Reading a nanobody interface on a Sel1 repeat protein

A lone tryptophan sits on a helix of the target, a Sel1 repeat family protein from Panagrolaimus sp. PS1159, with lysines nearby and a stretch of alanines and leucines on the neighbouring helix. The binder is a nanobody of 119 residues. All structures and outcomes here are computed by a structural model, and none has been verified by measurement.

Target sequence: MGGINEAQHALGLAYEYGIGINKDCQKAAKWYEKAVKKGFIASAYKLGELYSNGLGVEKSDIKAFYHFKFGADEGDTEAMINLANSYIIADGTEKL

Starting nanobody: EVQLVESGGGLVQPGGSLRLSCAASGRKATHHTVGWFRQAPGQEREFVALIAVDTIRGDYSDSAKGRFTISRDNAKNTVYLQMNSLKPEDTGVYFCAAENNDGSAMRYWGQGTQVTVSS

The predicted pose of the binder on its target:
């Protein structure tokens, strides 16, 4: 796992958290998207988080859900947890 | 651990070329993703190019595409940045950085090398 997709994900993390460069969640989303297209599924969870919170992208629970589901369908544990929480919130107290 | 040393910076005229080197030493120095970043005076550090550990292909910022080429020589544990068609806005201190394995952001940083594009 040392391919270009992992490098793109790492750059996404650097932009999201401001590691060595200034924080820029819009660029973070762009680099995560590249990583997902190259098969780095963990970036789908990160994209879901950005959409869920409107960080660098227009807030969209629908897009967040689709990215979490894509990651979960590919076996990413963090995406599975967030997808399950989305169902609980929709069933329990809020219809998201 | 990985130690990184940049070299190859200097003064060039617009339209000129420079090749920067990022020499790595230490354990498994050739097994890290390496990126080039730059910082102009009074500005924030920005991404320029990166090259993954297991590929000869790199990826680039929009400002670098078509002008800069990143490459790796594993025998020398060195990553290069060939910069062509240099412009005054390319002026700055250029840093190389290496990713810690397993998805960490860039952990190891060099000291930087100055590039000045001016007539």
């Amino acid at each position: 796992m040392g391919g270009i997709n992992e490098a793109q994900h790492a750059l996404g993390l650097a932009y999201e958290y401001g590691i060595g460069i200034n924080k820029d969640c819009q660029k973070a989303a762009k680099w995560y998207e590249k990583a997902v297209k190259k098969g780095f599924i963990a970036s789908a969870y990160k994209l879901g988080e950005l959409y869920s919170n409107g960080l660098g992208v227009e807030k969209s629970d629908i897009k967040a859900f689709y990215h979490f589901k894509f990651g979960a369908d590919e076996g990413d544990t963090e995406a599975m947890i967030n997808l399950a929480n989305s169902y609980i919130i929709a069933d329990g107290t809020e219809k998201l | 651990e990985v130690q990184l040393v940049e070299s190859g910076g200097g003064l060039v005229q617009p339209g000129g070329s420079l090749r920067l080197s990022c020499a790595a030493s230490g354990r498994k120095a050739t097994h890290h993703t390496v990126g080039w970043f730059r910082q102009a005076p009074g500005q924030e550090r920005e991404f320029v190019a990166l090259i993954a550990v297991d590929t000869i292909r790199g990826d680039y910022s929009d400002s670098a595409k078509g002008r800069f080429t990143i490459s790796r020589d594993n025998a020398k544990n060195t990553v290069y940045l060939q910069m062509n068609s240099l412009k005054p806005e390319d002026t700055g201190v250029y840093f190389c950085a290496a990713e810690n394995n397993d998805g960490s952001a860039m952990r190891y940083w060099g000291q930087g090398t100055q590039v000045t594009v001016s007539s």

Numbering runs sequentially along each chain and follows no antibody scheme. Each step makes substitutions in the current lead, the best design so far, and is compared with it.

Step 1. Binder T33, in CDR1, rests on target A7, and binder R57, in CDR2, lies near the like-charged target K38. Would I regret ordering T33->Y with R57->E?

Result: No, predicted binding improves, and this becomes the current lead. Y33 covers target A10 as well as A7, while E57 only grazes target I4. Binder G103 loses its hydrogen bond to target E6, and binder A105 leaves target A14. Wider coverage of the alanines and relief of charge repulsion could each explain the gain.

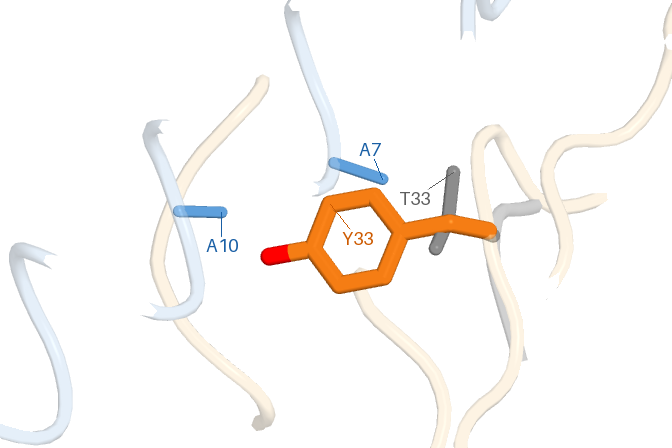
T33->Y beside target A7 and A10, with the old side chain gray, the new one orange and target residues blue. Throughout, dashed lines are the polar contacts of just the one model drawn; the description keeps to bonds found in a majority of the models.

Step 2. Binder D59, in CDR2, hydrogen-bonds to target Q8, lies against W31 and forms a salt bridge with K34. Binder A105, in CDR3, touches target I19. Would D59->W with A105->V loosen the grip?

Result: Yes, the predicted grip is far looser, and the model cannot place the binder reliably. Tryptophan is bulky and cannot form the salt bridge, a plausible cause, though the pair does not isolate it.

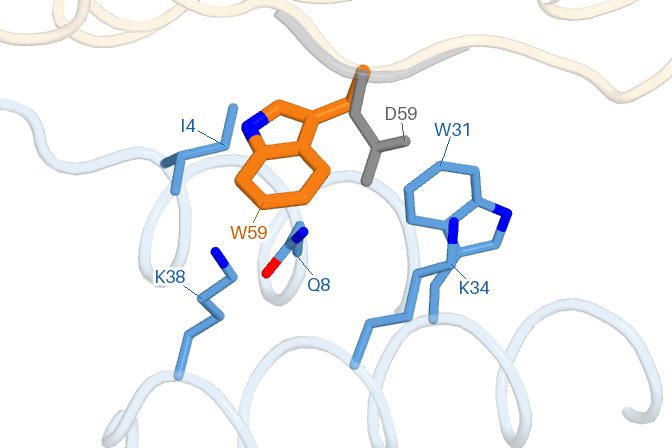
D59->W overlaid on the earlier pose, with target Q8, W31 and K34.

Step 3. Binder V53, in CDR2, leans on target G2, and D59 meets target Q8, W31 and K34. Do V53->D and D59->I strengthen the hold?

Result: No, computed binding is much weaker, with no trustworthy pose. Isoleucine offers neither charge nor a hydrogen-bonding side chain, which may matter, although D53 could contribute too.

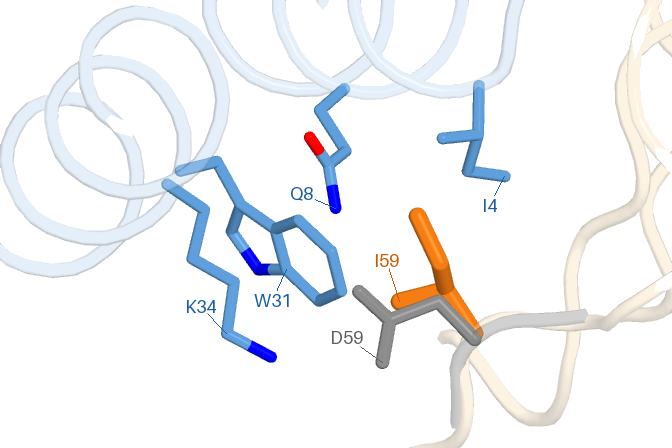
D59->I overlaid on the earlier pose, with target Q8, W31 and K34.

Step 4. Would I regret ordering D59->E alone, which keeps the negative charge facing target Q8, W31 and K34?

Result: Probably; predicted binding gets far worse and the pose becomes uncertain. Glutamate is just one carbon longer, so charge alone appears insufficient. The site seems to need a carboxylate at aspartate's reach, which would also fit both preceding steps.

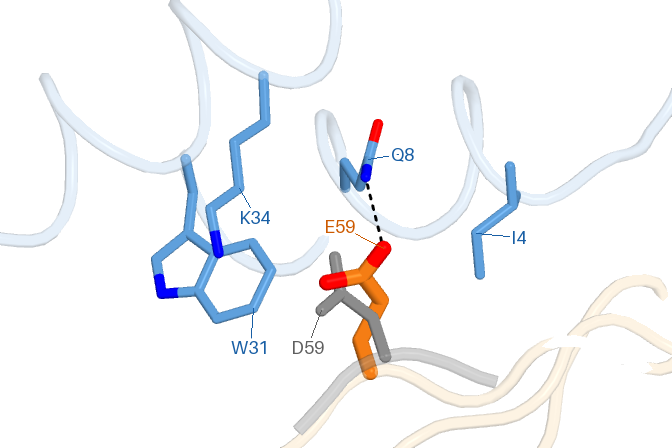
D59->E with target I4, Q8, W31 and K34.

Step 5. Binder H32, in CDR1, brushes target G2 and E6, while binder A52, in CDR2, fits against target G3 and I4. Would H32->G with A52->N lose grip?

Result: Yes, the modelled grip loosens sharply, leaving no dependable pose. Asparagine may crowd a spot sized for a methyl group, or glycine may make CDR1 too flexible.

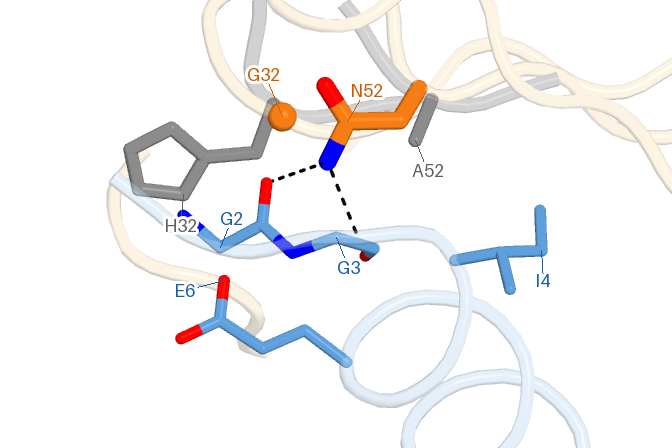
A52->N and H32->G with target G2, G3, I4 and E6.

Step 6. Binder N101, in CDR3, has no lasting contact with the target. Does N101->T strengthen the hold?

Result: Yes, predicted binding strengthens, and the variant becomes the current lead. T101 has no lasting contact either, and binder D102 now sits near the like-charged target E6. The contacts do not explain the gain; branched threonine may influence the loop's shape.

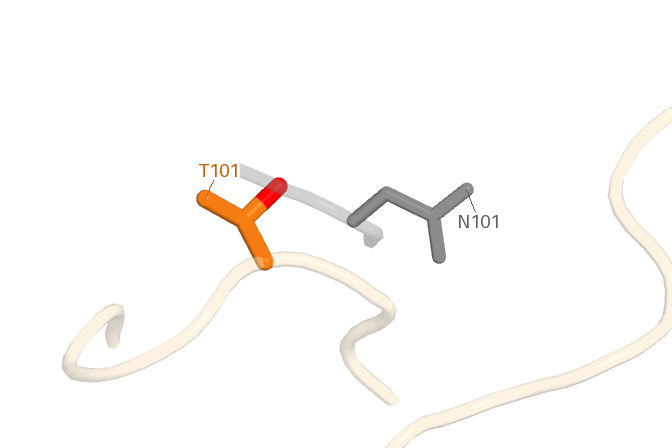
N101->T, with no target residue close enough to draw.

Step 7. Binder Y33 lies over target E6, A7 and A10, and A52 meets target G3 and I4. Would I regret ordering Y33->L with A52->H?

Result: Probably; computed binding falls a long way, and no pose is convincing. Enlarging position 52 again suggests crowding, but losing the flat ring at 33 could also be responsible.

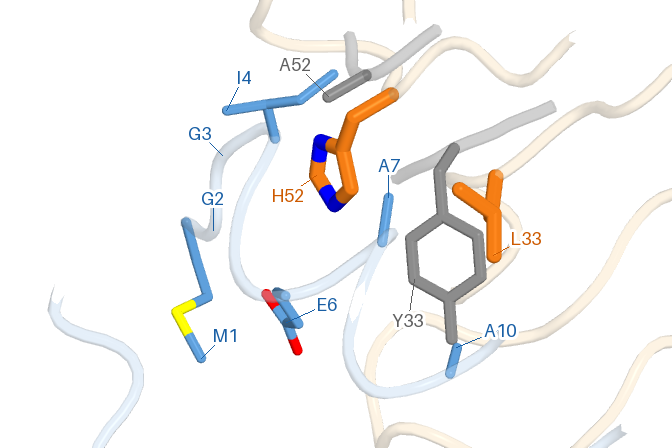
A52->H and Y33->L with target G3, I4, A7 and A10.

Step 8. Binder V53 touches target G2. Would V53->R lose grip?

Result: No, the predicted grip stays about the same, and the current lead stands. R53 makes a backbone-to-backbone hydrogen bond with G2, binder D54 also bonds to G2's backbone, and binder T55 meets target I4. Backbone bonding needs no particular side chain, which may explain the tolerance.

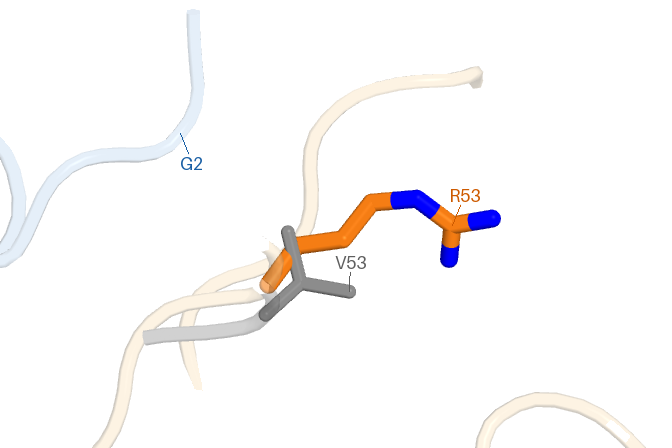
V53->R beside target G2.

Step 9. Binder R107, in CDR3, makes no consistent target contact. Does R107->L strengthen the hold?

Result: No, modelled binding gets much weaker. L107 skims target A14 and I19, binder M106 replaces A105 against I19, and binder L50 reaches target I4. Repulsion at target E6 passes from binder D102 to E99, and binder K65 moves clear of target K34. These shifts do not clearly explain the loss, but arginine may help keep CDR3 arranged.

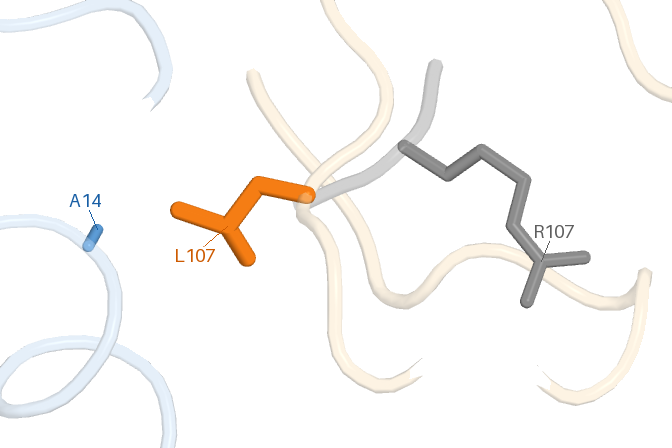
R107->L near target A14.

Step 10. Binder V53 rests on target G2, D54 grazes target M1 and G2, and G103, in CDR3, grazes target H9 and L13. Would I regret ordering V53->I, D54->S and G103->Q together?

Result: Not really; predicted binding is about unchanged, so none is kept. I53 still touches G2, S54 hydrogen-bonds to G2's backbone, binder T55 meets target I4, and Q103 finds no steady partner. Bonds to a probably mobile chain end may be worth little.

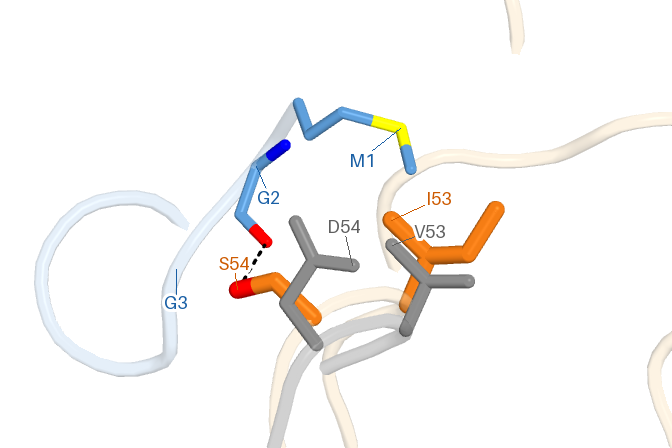
D54->S and V53->I with target M1, G2 and G3.

Step 11. Binder D54, in CDR2, has only faint contact with target M1 and G2. Would D54->Y lose grip?

Result: Yes, the computed grip loosens, and the current lead stays. Yet Y54 settles on M1, binder E57 reaches target I4 and pairs with K38, and binder D102 leaves target E6. These favorable-looking changes do not account for the decline. Since serine was tolerated in step 10, the ring's bulk may be the problem.

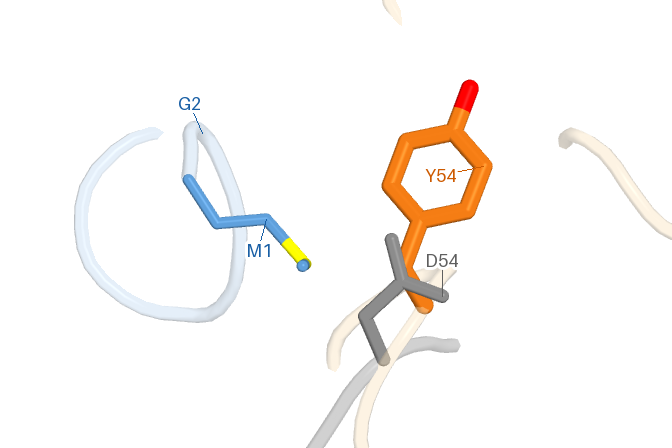
D54->Y with target M1 and G2.

Step 12. Binder H32 now rests on target G2, and A105 on target I19. Do H32->S and A105->F strengthen the hold?

Result: No, predicted binding stays roughly where it was, and neither is kept. S32 just brushes target M1 and G2, and F105 hardly reaches I19. Binder F37 loses target L11, while D102 moves away from target E6. The large ring apparently finds no pocket to fill.

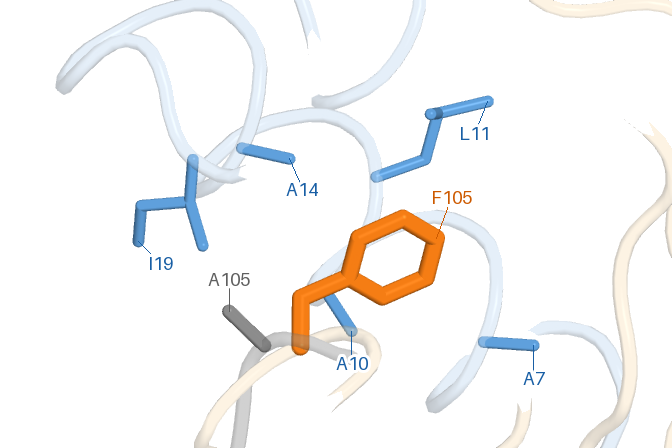
A105->F with target A10, L11, A14 and I19.

Step 13. Binder V53 touches target G2, I56 in CDR2 has no steady partner, and A105 touches target I19. Would I regret ordering V53->R, I56->G and A105->V?

Result: No, predicted binding improves, and all three enter the current lead. V105 contacts target L13 as well as I19, while R53 and G56 make no lasting contact. Binder E57 gains a salt bridge with target K38, and both E57 and D59 settle against target I4. Valine may suit the greasy patch, and glycine may let CDR2 bend closer. Neither is isolated, though R53 alone changed little. Valine's presence here also points to D59->W as the trouble in step 2.

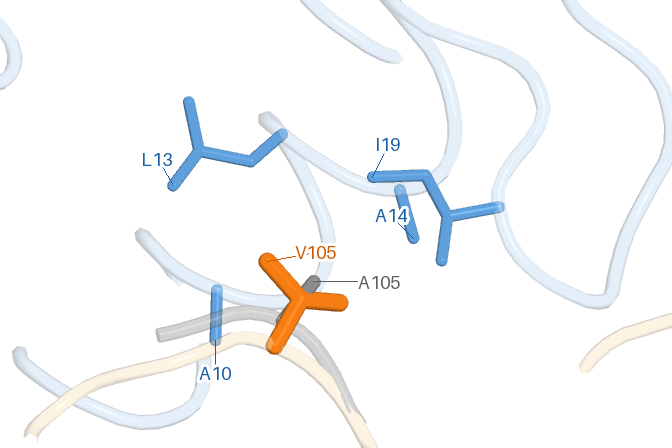
A105->V with target A10, L13, A14 and I19.

Step 14. In CDR2, binder L50 covers target A7 and L11, I51 grazes target I4, and E57 meets I4 and pairs with target K38. Would L50->R, I51->M and E57->D together lose grip?

Result: Yes, the predicted grip is far looser, with no reliable placement. Arginine would bring a charge onto a hydrophobic patch, and the shorter aspartate may miss K38, but the blame cannot be divided among the three.

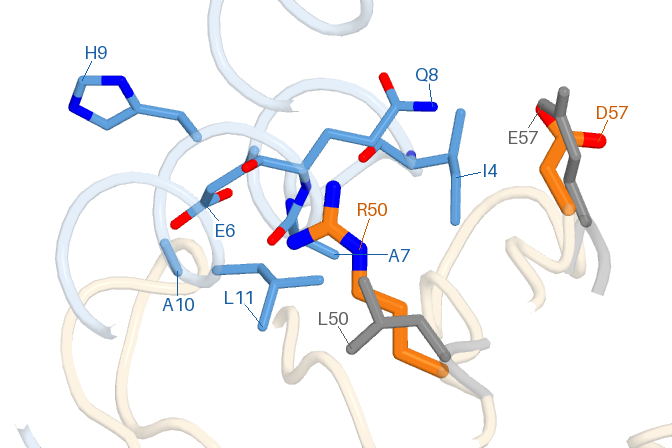
L50->R and E57->D overlaid on the earlier pose, with target I4, A7 and L11.

Step 15. Binder E99, in CDR3, sits near the like-charged target E6. Does E99->I strengthen the hold?

Result: No, computed binding stays about level, and E99 remains. I99 lies on target A10, while binder Y33 leaves A10 for target G2 and E6, hydrogen-bonding to the latter. Binder F37 loses target L11, and A52 loses target I4. The lost packing may offset the relief from repulsion.

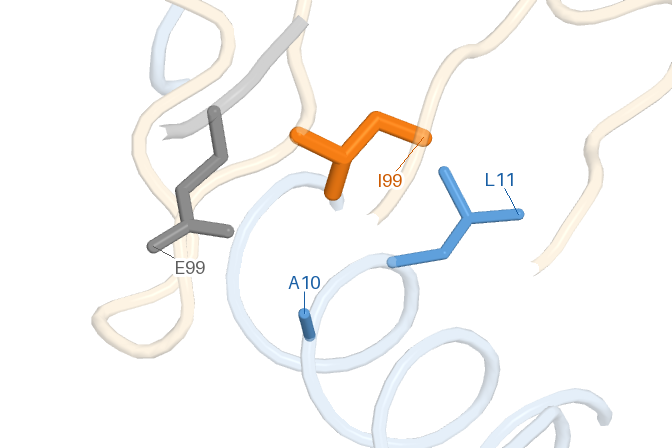
E99->I with target A10 and L11, the old binder overlaid on the new pose.

Step 16. Binder Y33 covers target A7 and A10, G58 in CDR2 skims target I4, and D59 engages target I4, Q8, W31 and K34. Would I regret ordering Y33->F, G58->E and D59->F?

Result: Probably; predicted binding is far worse, and the model settles on no pose. Losing D59 could suffice, given step 4, so little can be concluded about the other two.

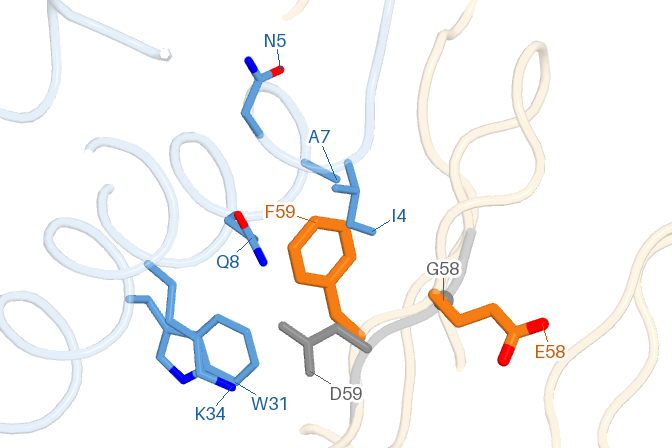
D59->F and G58->E overlaid on the earlier pose, with target I4, Q8, W31 and K34.

Step 17. Binder G58 makes slight contact with target I4. Would G58->T alone lose grip?

Result: Yes, the modelled grip loosens, so glycine stays. T58 still only skims I4, and binder Y33 adds contact with target E6, neither of which explains the drop. Glycine may allow a backbone shape that positions its neighbours E57 and D59.

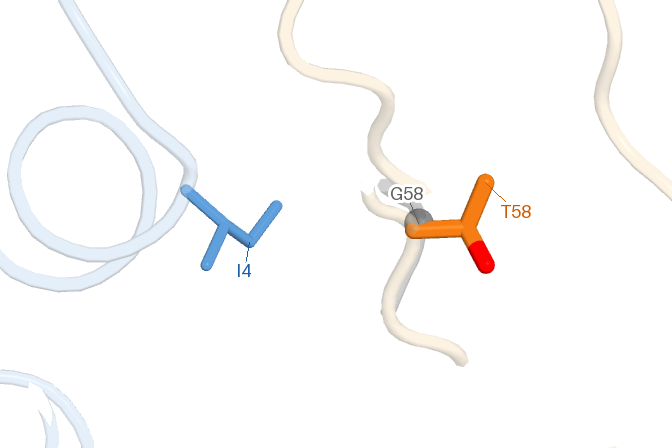
G58->T beside target I4.

Step 18. Binder H32 rests on target G2, A52 fits against target G3 and I4, and G58 skims I4. Do H32->Y, A52->N and G58->T strengthen the hold?

Result: No, predicted binding is much weaker, without a credible pose. T58 already carries a cost, and every variant enlarging A52 has fared badly, though always alongside other substitutions.

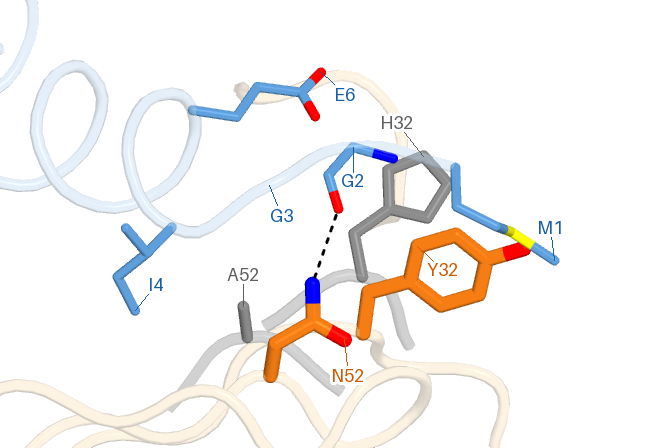
H32->Y and A52->N with target G2, G3, I4 and E6.

The best design is the lead from step 13, carrying T33->Y, V53->R, I56->G, R57->E, N101->T and A105->V. It is predicted to bind far better than the start, with moderate confidence in the modelled interface.

Final nanobody: EVQLVESGGGLVQPGGSLRLSCAASGRKATHHYVGWFRQAPGQEREFVALIARDTGEGDYSDSAKGRFTISRDNAKNTVYLQMNSLKPEDTGVYFCAAENTDGSVMRYWGQGTQVTVSS

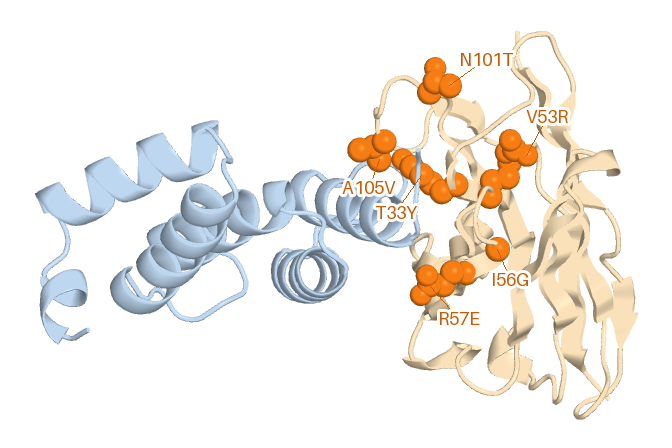
The final complex, target pale blue and binder pale orange, with side chains that differ from the start as orange spheres.

The predictions favor, most clearly, aspartate at binder position 59, where it meets target I4, Q8, W31 and K34; even glutamate is a poor replacement. Beside it, the best design offers glutamate at 57 to target K38 and keeps glycine at 58.

They also favor hydrophobic cover for the target's first helix and following loop: binder Y33 on A7 and A10, L50 on A7 and L11, a small A52 against G3 and I4, and a compact V105 on L13 and I19. Much of this evidence comes from combined substitutions. The binder's framework completes the interface, with F37 on target L11 and I21, F47 on L11 and W31, R45 on I21, W109 on G20, and E44 hydrogen-bonded to N22, although none of these was varied.

Binder T101 and R107 are favored despite having no steady target contact, whereas position 53 is fairly permissive. The changes to avoid are replacing D59, putting threonine at 58, tyrosine at 54 or leucine at 107, and, less certainly, adding bulk at 52 or charge at 50.